Mutations in a nanobody designed against a bacterial HTH ArsR-type domain-containing protein

Target sequence: MARAATTADAFNAVAEPRRRQILDLLAQRERPVNDLVELLGLAQPQVSKHLRVLREVDLVHVRDEGRQRMYRINPGPLRDIHDWLRKYEQFWTERFDLMDTVLQELIEEDADDHD

Starting nanobody, numbered sequentially along the chain: QVQLQESGGGLVQAGGSLRLSCAASGGTDTIVYMAWFRQAPGKAREFAAGIHSVFESTDYEDSVKGRFTISRDNAKNTMYLQMNSLKPEDTAVYYCAAGQGLFLFNPGRESNYKYWGKGTQVTVSS

A model of the two together, with the target as the first chain:
């Protein structure tokens, strides 16, 4: 139960598109909040709130550099989420492939009947 | 604007080895995942191997596991594919591909890769 709740908290954190955009930018390099504000076109309080959510579930870390707080990705927990989502998408892809085959057979049957 | 250039293709006897290289240039700090795809004559292009720079992880198609090894030299922005124990069914054009998203849910989905090389021919004779 505790492990499932921890996974659900991290999964909910990455379900938000803005937080995924932040993670993509931090995957490239460590960044301060002002960079994210400029790159995303969001207000600083919005970016700071998203970063707080990501930090609370251990997906990003922060360090002080002078007067700036520098954010960086935490690869470990993100790799766990990534691997789970890949297994899930593989299941969806396999099901879509089967559905595409059935749809192609139905389309071909309709084309044969259509004159 | 990232550019990818493959090299190292050629003709080799079954059981032999080749090493493919993919040199990346331009905007390379935005690349998070790199992969090799291959296209055999008359077949769809398929994922062969990939490497994730953030998670430091590798992915392999089942048919190449244990025979192919992907690696990356970050200083040179170059990815390598060491291909050992080659078989005639490994004959294909091999393409280098690169993507920028942190989450790569399906490494075999070509739409995940924004940049593509022109390909290099690998021919394995029996």
């Amino acid at each position: 139960m505790a492990r499932a709740a921890t996974t659900a908290d991290a999964f909910n954190a990455v379900a938000e598109p803005r937080r995924r955009q932040i993670l993509d930018l931090l995957a490239q390099r460590e960044r301060p909040v002002n960079d994210l504000v400029e790159l995303l076109g969001l207000a600083q309080p919005q970016v700071s709130k998203h970063l707080r959510v990501l930090r609370e579930v251990d997906l990003v870390h922060v360090r002080d550099e002078g007067r700036q707080r520098m954010y960086r990705i935490n690869p470990g927990p993100l790799r766990d989420i990534h691997d789970w989502l890949r297994k899930y998408e593989q299941f969806w892809t396999e099901r879509f492939d089967l559905m595409d085959t059935v749809l192609q057979e139905l389309i071909e049957e309709d084309a044969d009947d259509h004159d | 604007q990232v550019q990818l250039q493959e090299s190292g293709g050629g003709l080799v006897q079954a059981g032999g080895s080749l090493r493919l290289s993919c040199a990346a240039s331009g905007g390379t700090d935005t690349i998070v995942y790199m992969a090799w795809f291959r296209q055999a004559p008359g077949k769809a292009r398929e994922f062969a191997a990939g490497i994730h720079s953030v998670f430091e992880s590798t992915d392999y198609e089942d048919s190449v596991k244990g025979r192919f090894t992907i690696s990356r030299d970050n200083a040179k922005n170059t990815m390598y594919l060491q291909m050992n124990s080659l078989k005639p069914e490994d004959t294909a054009v091999y393409y280098c591909a690169a993507g920028q998203g942190l989450f790569l849910f399906n490494p075999g989905r070509e739409s995940n890769y924004k940049y593509w090389g022109k390909g290099t021919q690998v021919t394995v004779s029996s």

All structures and changes in binding were predicted computationally, and none was confirmed by measurement.

The first variant, T to Y at position 30 with F to Q at position 55, probably left the binder binding far less tightly than the starting template. Binder T30 (CDR1) had rested against target Q28, while F55 (CDR2) had packed against target P75, L78, R79 and H82. The variant could not be docked reliably. Polar glutamine may have suited that partly hydrophobic patch poorly, although neither mutation was isolated.

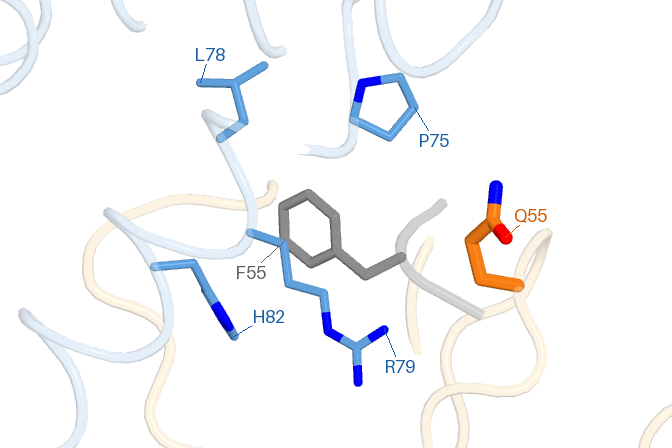
F to Q at position 55, overlaid on the template pose near target P75, L78, R79 and H82, with the old side chain gray, the new one orange and target residues blue. Here and below, any dashes link polar atoms that lie close in one sampled model; only those that persist from model to model count as bonds in the text.

The binder bearing N to L at position 106 (CDR3) was predicted to engage the target less tightly than the template did. Both side chains lay against target E89, so the polar amide was perhaps a better neighbor for that carboxylate than a hydrocarbon.

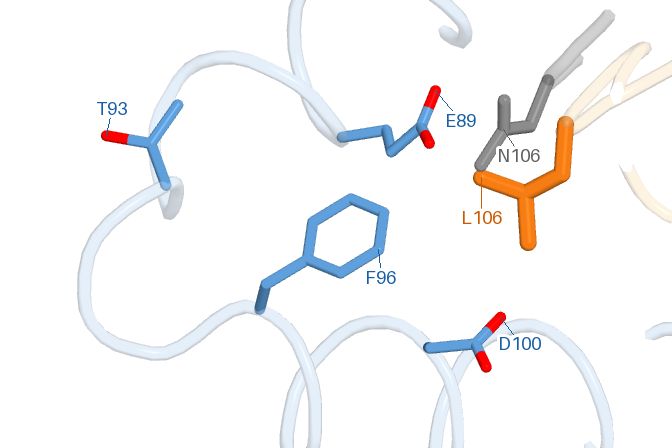
N to L at position 106, with target E89, T93, F96 and D100.

With V to N at position 54 and F to L at position 55, predicted association deteriorated sharply. Binder V54 had touched target A27 and P75, and no dependable pose emerged for the variant. Adding polarity and removing an aromatic ring may together have weakened the hydrophobic face of CDR2.

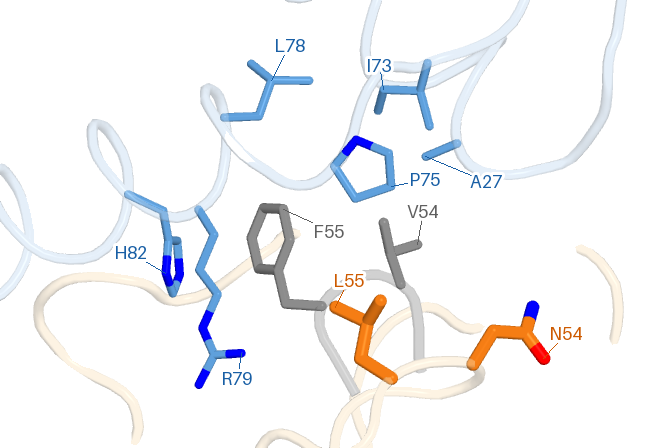
V to N at position 54 and F to L at position 55, overlaid on the template pose near target A27, I73, P75, L78, R79 and H82.

G to K at position 101 (CDR3) seemed to enhance predicted affinity, and this variant became the template. Like glycine, lysine only grazed target D24, but binder F103 gained contact with target I81. A positive charge near the aspartate, or a less flexible loop, could have accounted for the gain.

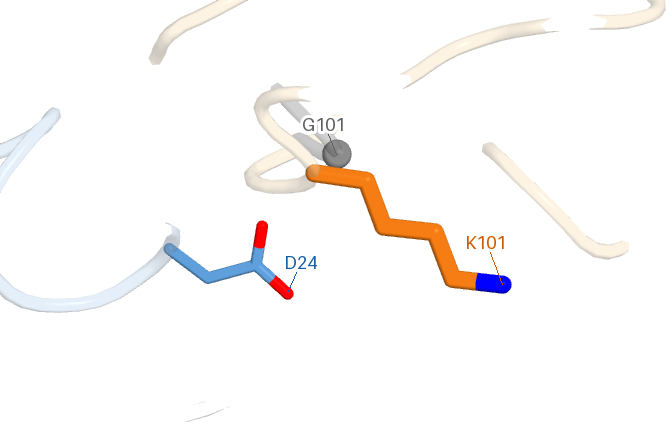
G to K at position 101, with target D24.

Binding with D to E at position 29 and T to D at position 30 was predicted to worsen. Binder E29 preserved the salt bridge to target R29, and D30 formed another, but the packing of position 30 against target Q28 disappeared, as did that of binder F103 against target R20. The added charge pairing apparently did not compensate.

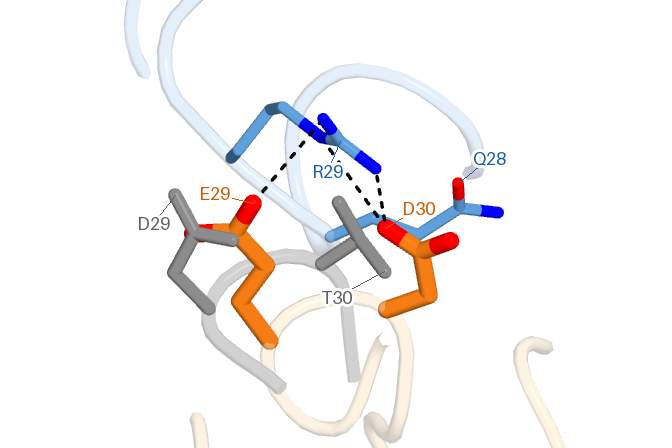
D to E at position 29 and T to D at position 30, with target Q28 and R29.

Introduced together, V to D at position 54 and F to Q at position 105 were a major setback for predicted binding. In the template, V54 contacted target A27, I73 and P75, and F105 (CDR3) contacted target H82 and L85. The variant's placement was uncertain, plausibly because charged or polar groups had replaced hydrophobic ones at separate sites.

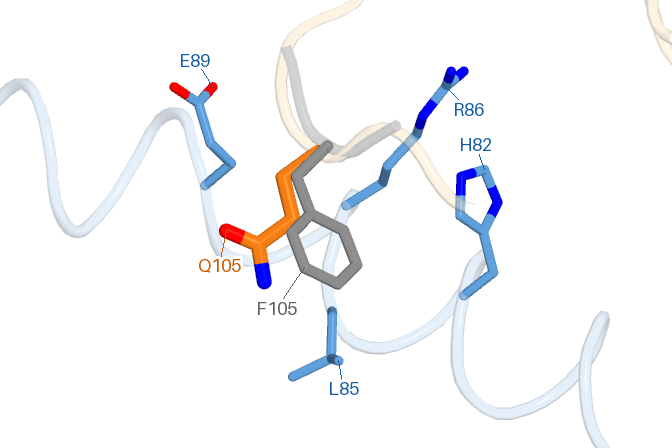
F to Q at position 105, overlaid on the template pose near target H82, L85, R86 and E89.

T to D at position 30, combined with K to G at position 101, probably left the binder holding the target far less tightly. Binder D30 only brushed target Q28 and R29, and G101 remained marginal to target D24. Although binder D29 gained packing on target R29, F103 lost target V14, R20 and L78, suggesting a less well seated CDR3.

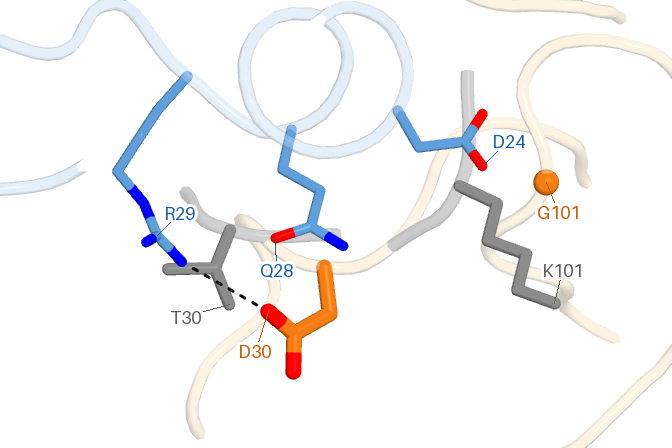
T to D at position 30 and K to G at position 101, with target D24, Q28 and R29.

The binder bearing T to S at position 30 and K to G at position 101 was computed to engage the target less tightly than the template did. Serine kept the contact with target Q28, and binder F105 gained target E89, while F103 lost target R20. Removing lysine may have explained the decline. The preceding variant differed only at position 30 and fared worse, implying that serine was better tolerated there than aspartate.

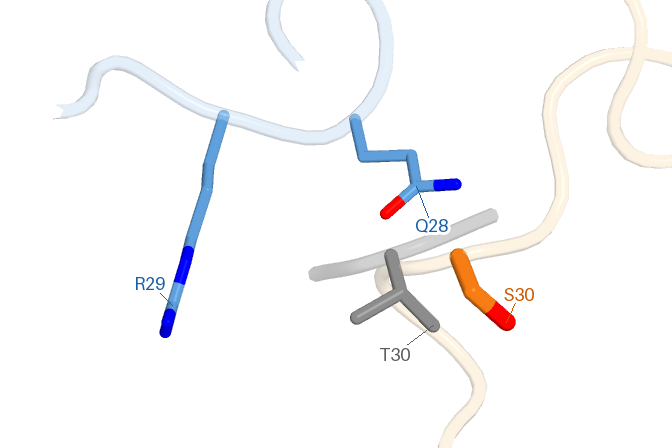
T to S at position 30, with target Q28 and R29.

With T to A at position 28 (CDR1) and N to D at position 112 (CDR3), modelled association improved, and both mutations entered the template. Neither position contacted the target consistently, before or after. Binder R109 gained a salt bridge to target E89 and L102 lost contact with target L23, but these indirect shifts did not clearly explain the result.

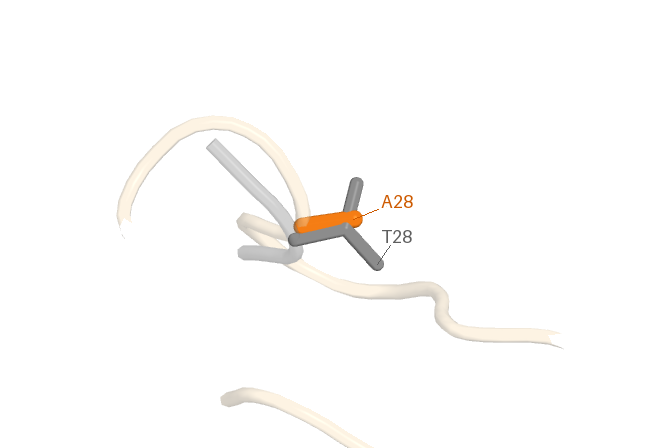
T to A at position 28, with no target residue close enough to be drawn.

F to Q at position 55, paired with F to Y at position 105, seemed to diminish predicted affinity greatly. The variant had no reliable binding geometry. Tyrosine kept a ring where F105 had met target H82 and L85, but its effect could not be separated from the loss of the F55 ring beside target L78.

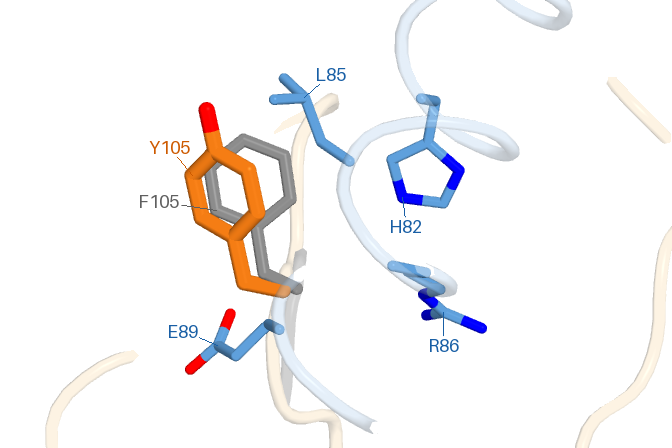
F to Y at position 105, overlaid on the template pose near target H82, L85, R86 and E89.

Binding with F to L at position 55 and Q to Y at position 100 (CDR3) was predicted to worsen markedly. Leucine retained the contacts with target P75, L78, R79 and H82, including the backbone hydrogen bond to R79. Tyrosine, like glutamine, skimmed target D24 and Q28, and binder L102 regained target L23. The contacts did not explain the decline, though leucine may have filled the site less fully.

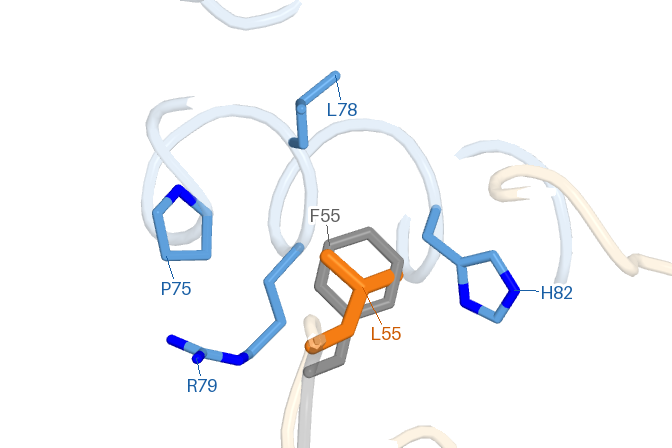
F to L at position 55, with target P75, L78, R79 and H82.

Introduced into CDR3, L to I at position 104 and F to M at position 105 were an improvement for predicted binding and were carried forward. Binder I104 kept the backbone hydrogen bonds to target H82 and R86. M105 stayed on target L85 but exchanged H82 for F96, which its flexible hydrophobic chain may have reached more easily. Binder F103 lost target L78, and R109 lost its salt bridge to target E89. Neither mutation could be credited alone.

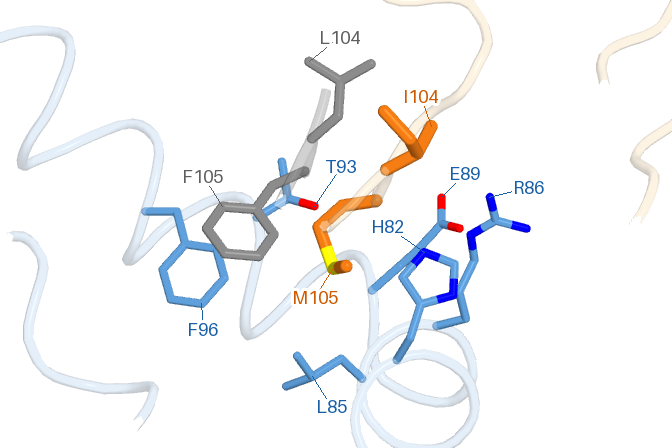
L to I at position 104 and F to M at position 105, with target H82, L85, R86, E89, T93 and F96.

T to L at position 30 with F to Q at position 55 probably left the binder attached far less tightly. T30 had still touched target Q28, and F55 target L78, R79 and H82. As with the earlier variants carrying Q55, no trustworthy pose was obtained, pointing to glutamine as a likely liability.

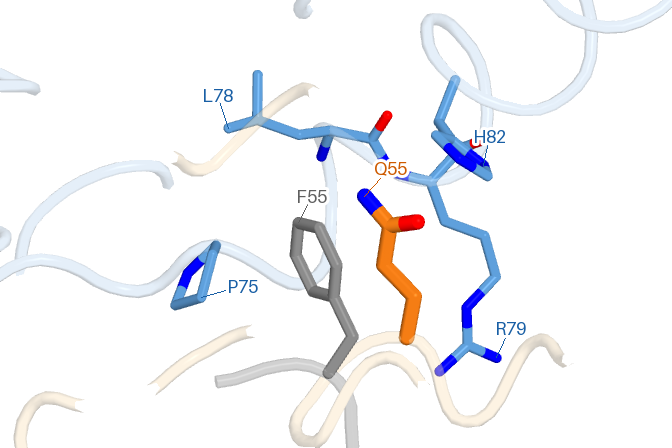
F to Q at position 55, with target P75, L78, R79 and H82.

The binder bearing H to S at position 52 (CDR2) and R to Y at position 109 (CDR3) was expected to engage the target far less tightly than the template did. Serine lost the slight contact of H52 with target H82. Tyrosine replaced the salt bridge from R109 to target D97 with a hydrogen bond to target D100. Binder M105 gained target W92, while Q100 lost target Q28. Removing a positive charge from beside this acidic stretch may have contributed.

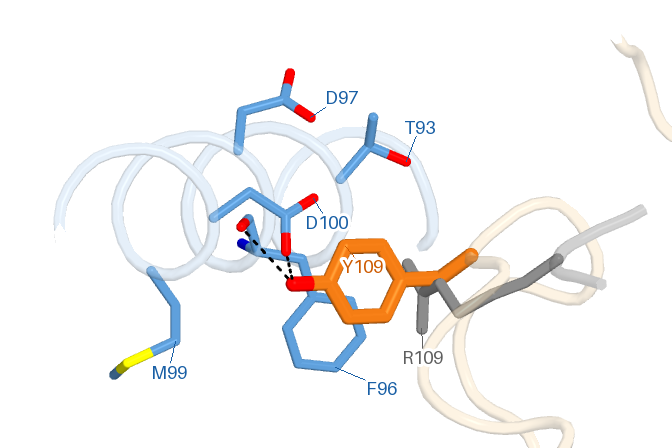
R to Y at position 109, with target T93, F96, D97, M99 and D100.

With I to V at position 104, predicted association seemed to hold, and the template was retained. Valine made the same backbone hydrogen bonds to target H82 and R86, consistent with a position that acted mainly through its main chain.

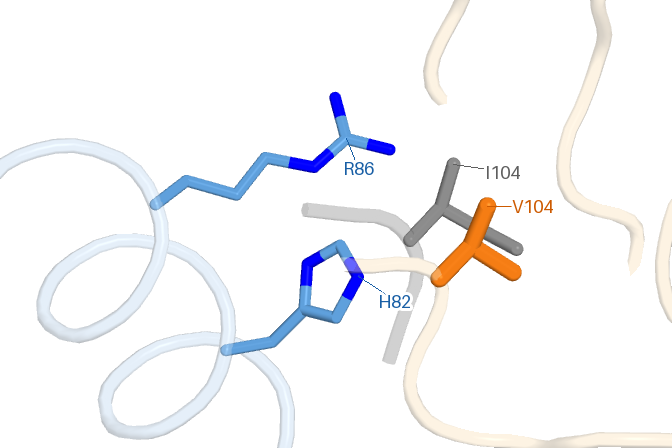
I to V at position 104, with target H82 and R86.

The best design therefore carried A28, K101, I104, M105 and D112. It had a confidently modelled interface and was predicted to bind far better than the starting nanobody.

Final sequence: QVQLQESGGGLVQAGGSLRLSCAASGGADTIVYMAWFRQAPGKAREFAAGIHSVFESTDYEDSVKGRFTISRDNAKNTMYLQMNSLKPEDTAVYYCAAGQKLFIMNPGRESDYKYWGKGTQVTVSS

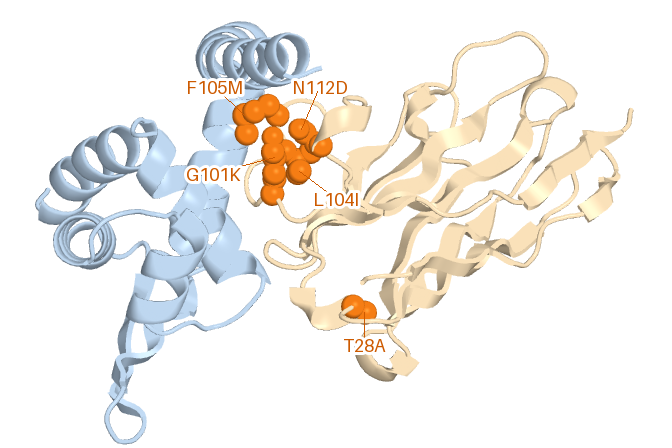
The final complex, with the target pale blue, the binder pale orange and side chains differing from the start as orange spheres.

Overall, the predictions favored hydrophobic side chains against the target's helices: binder V54 on A27 and P75, F55 on L78, R79 and H82, L102 on A27, I73 and L78, F103 on V14, I81 and H82, and M105 on L85 and F96. Backbone hydrogen bonds from binder positions 55, 102 and 104 supported this core, and position 104 accepted isoleucine or valine. Around it, the favored arrangement placed binder K101 near target D24, R109 against target D97, D59 against target R86 and a small neutral T30 against target Q28. The predictions disfavored leucine at binder position 106 and glycine at 101. They also argued against polar residues at 54, replacement of F55, glutamine at 105, aspartate at 30 and loss of R109, although these mutations were tested only in combination with others.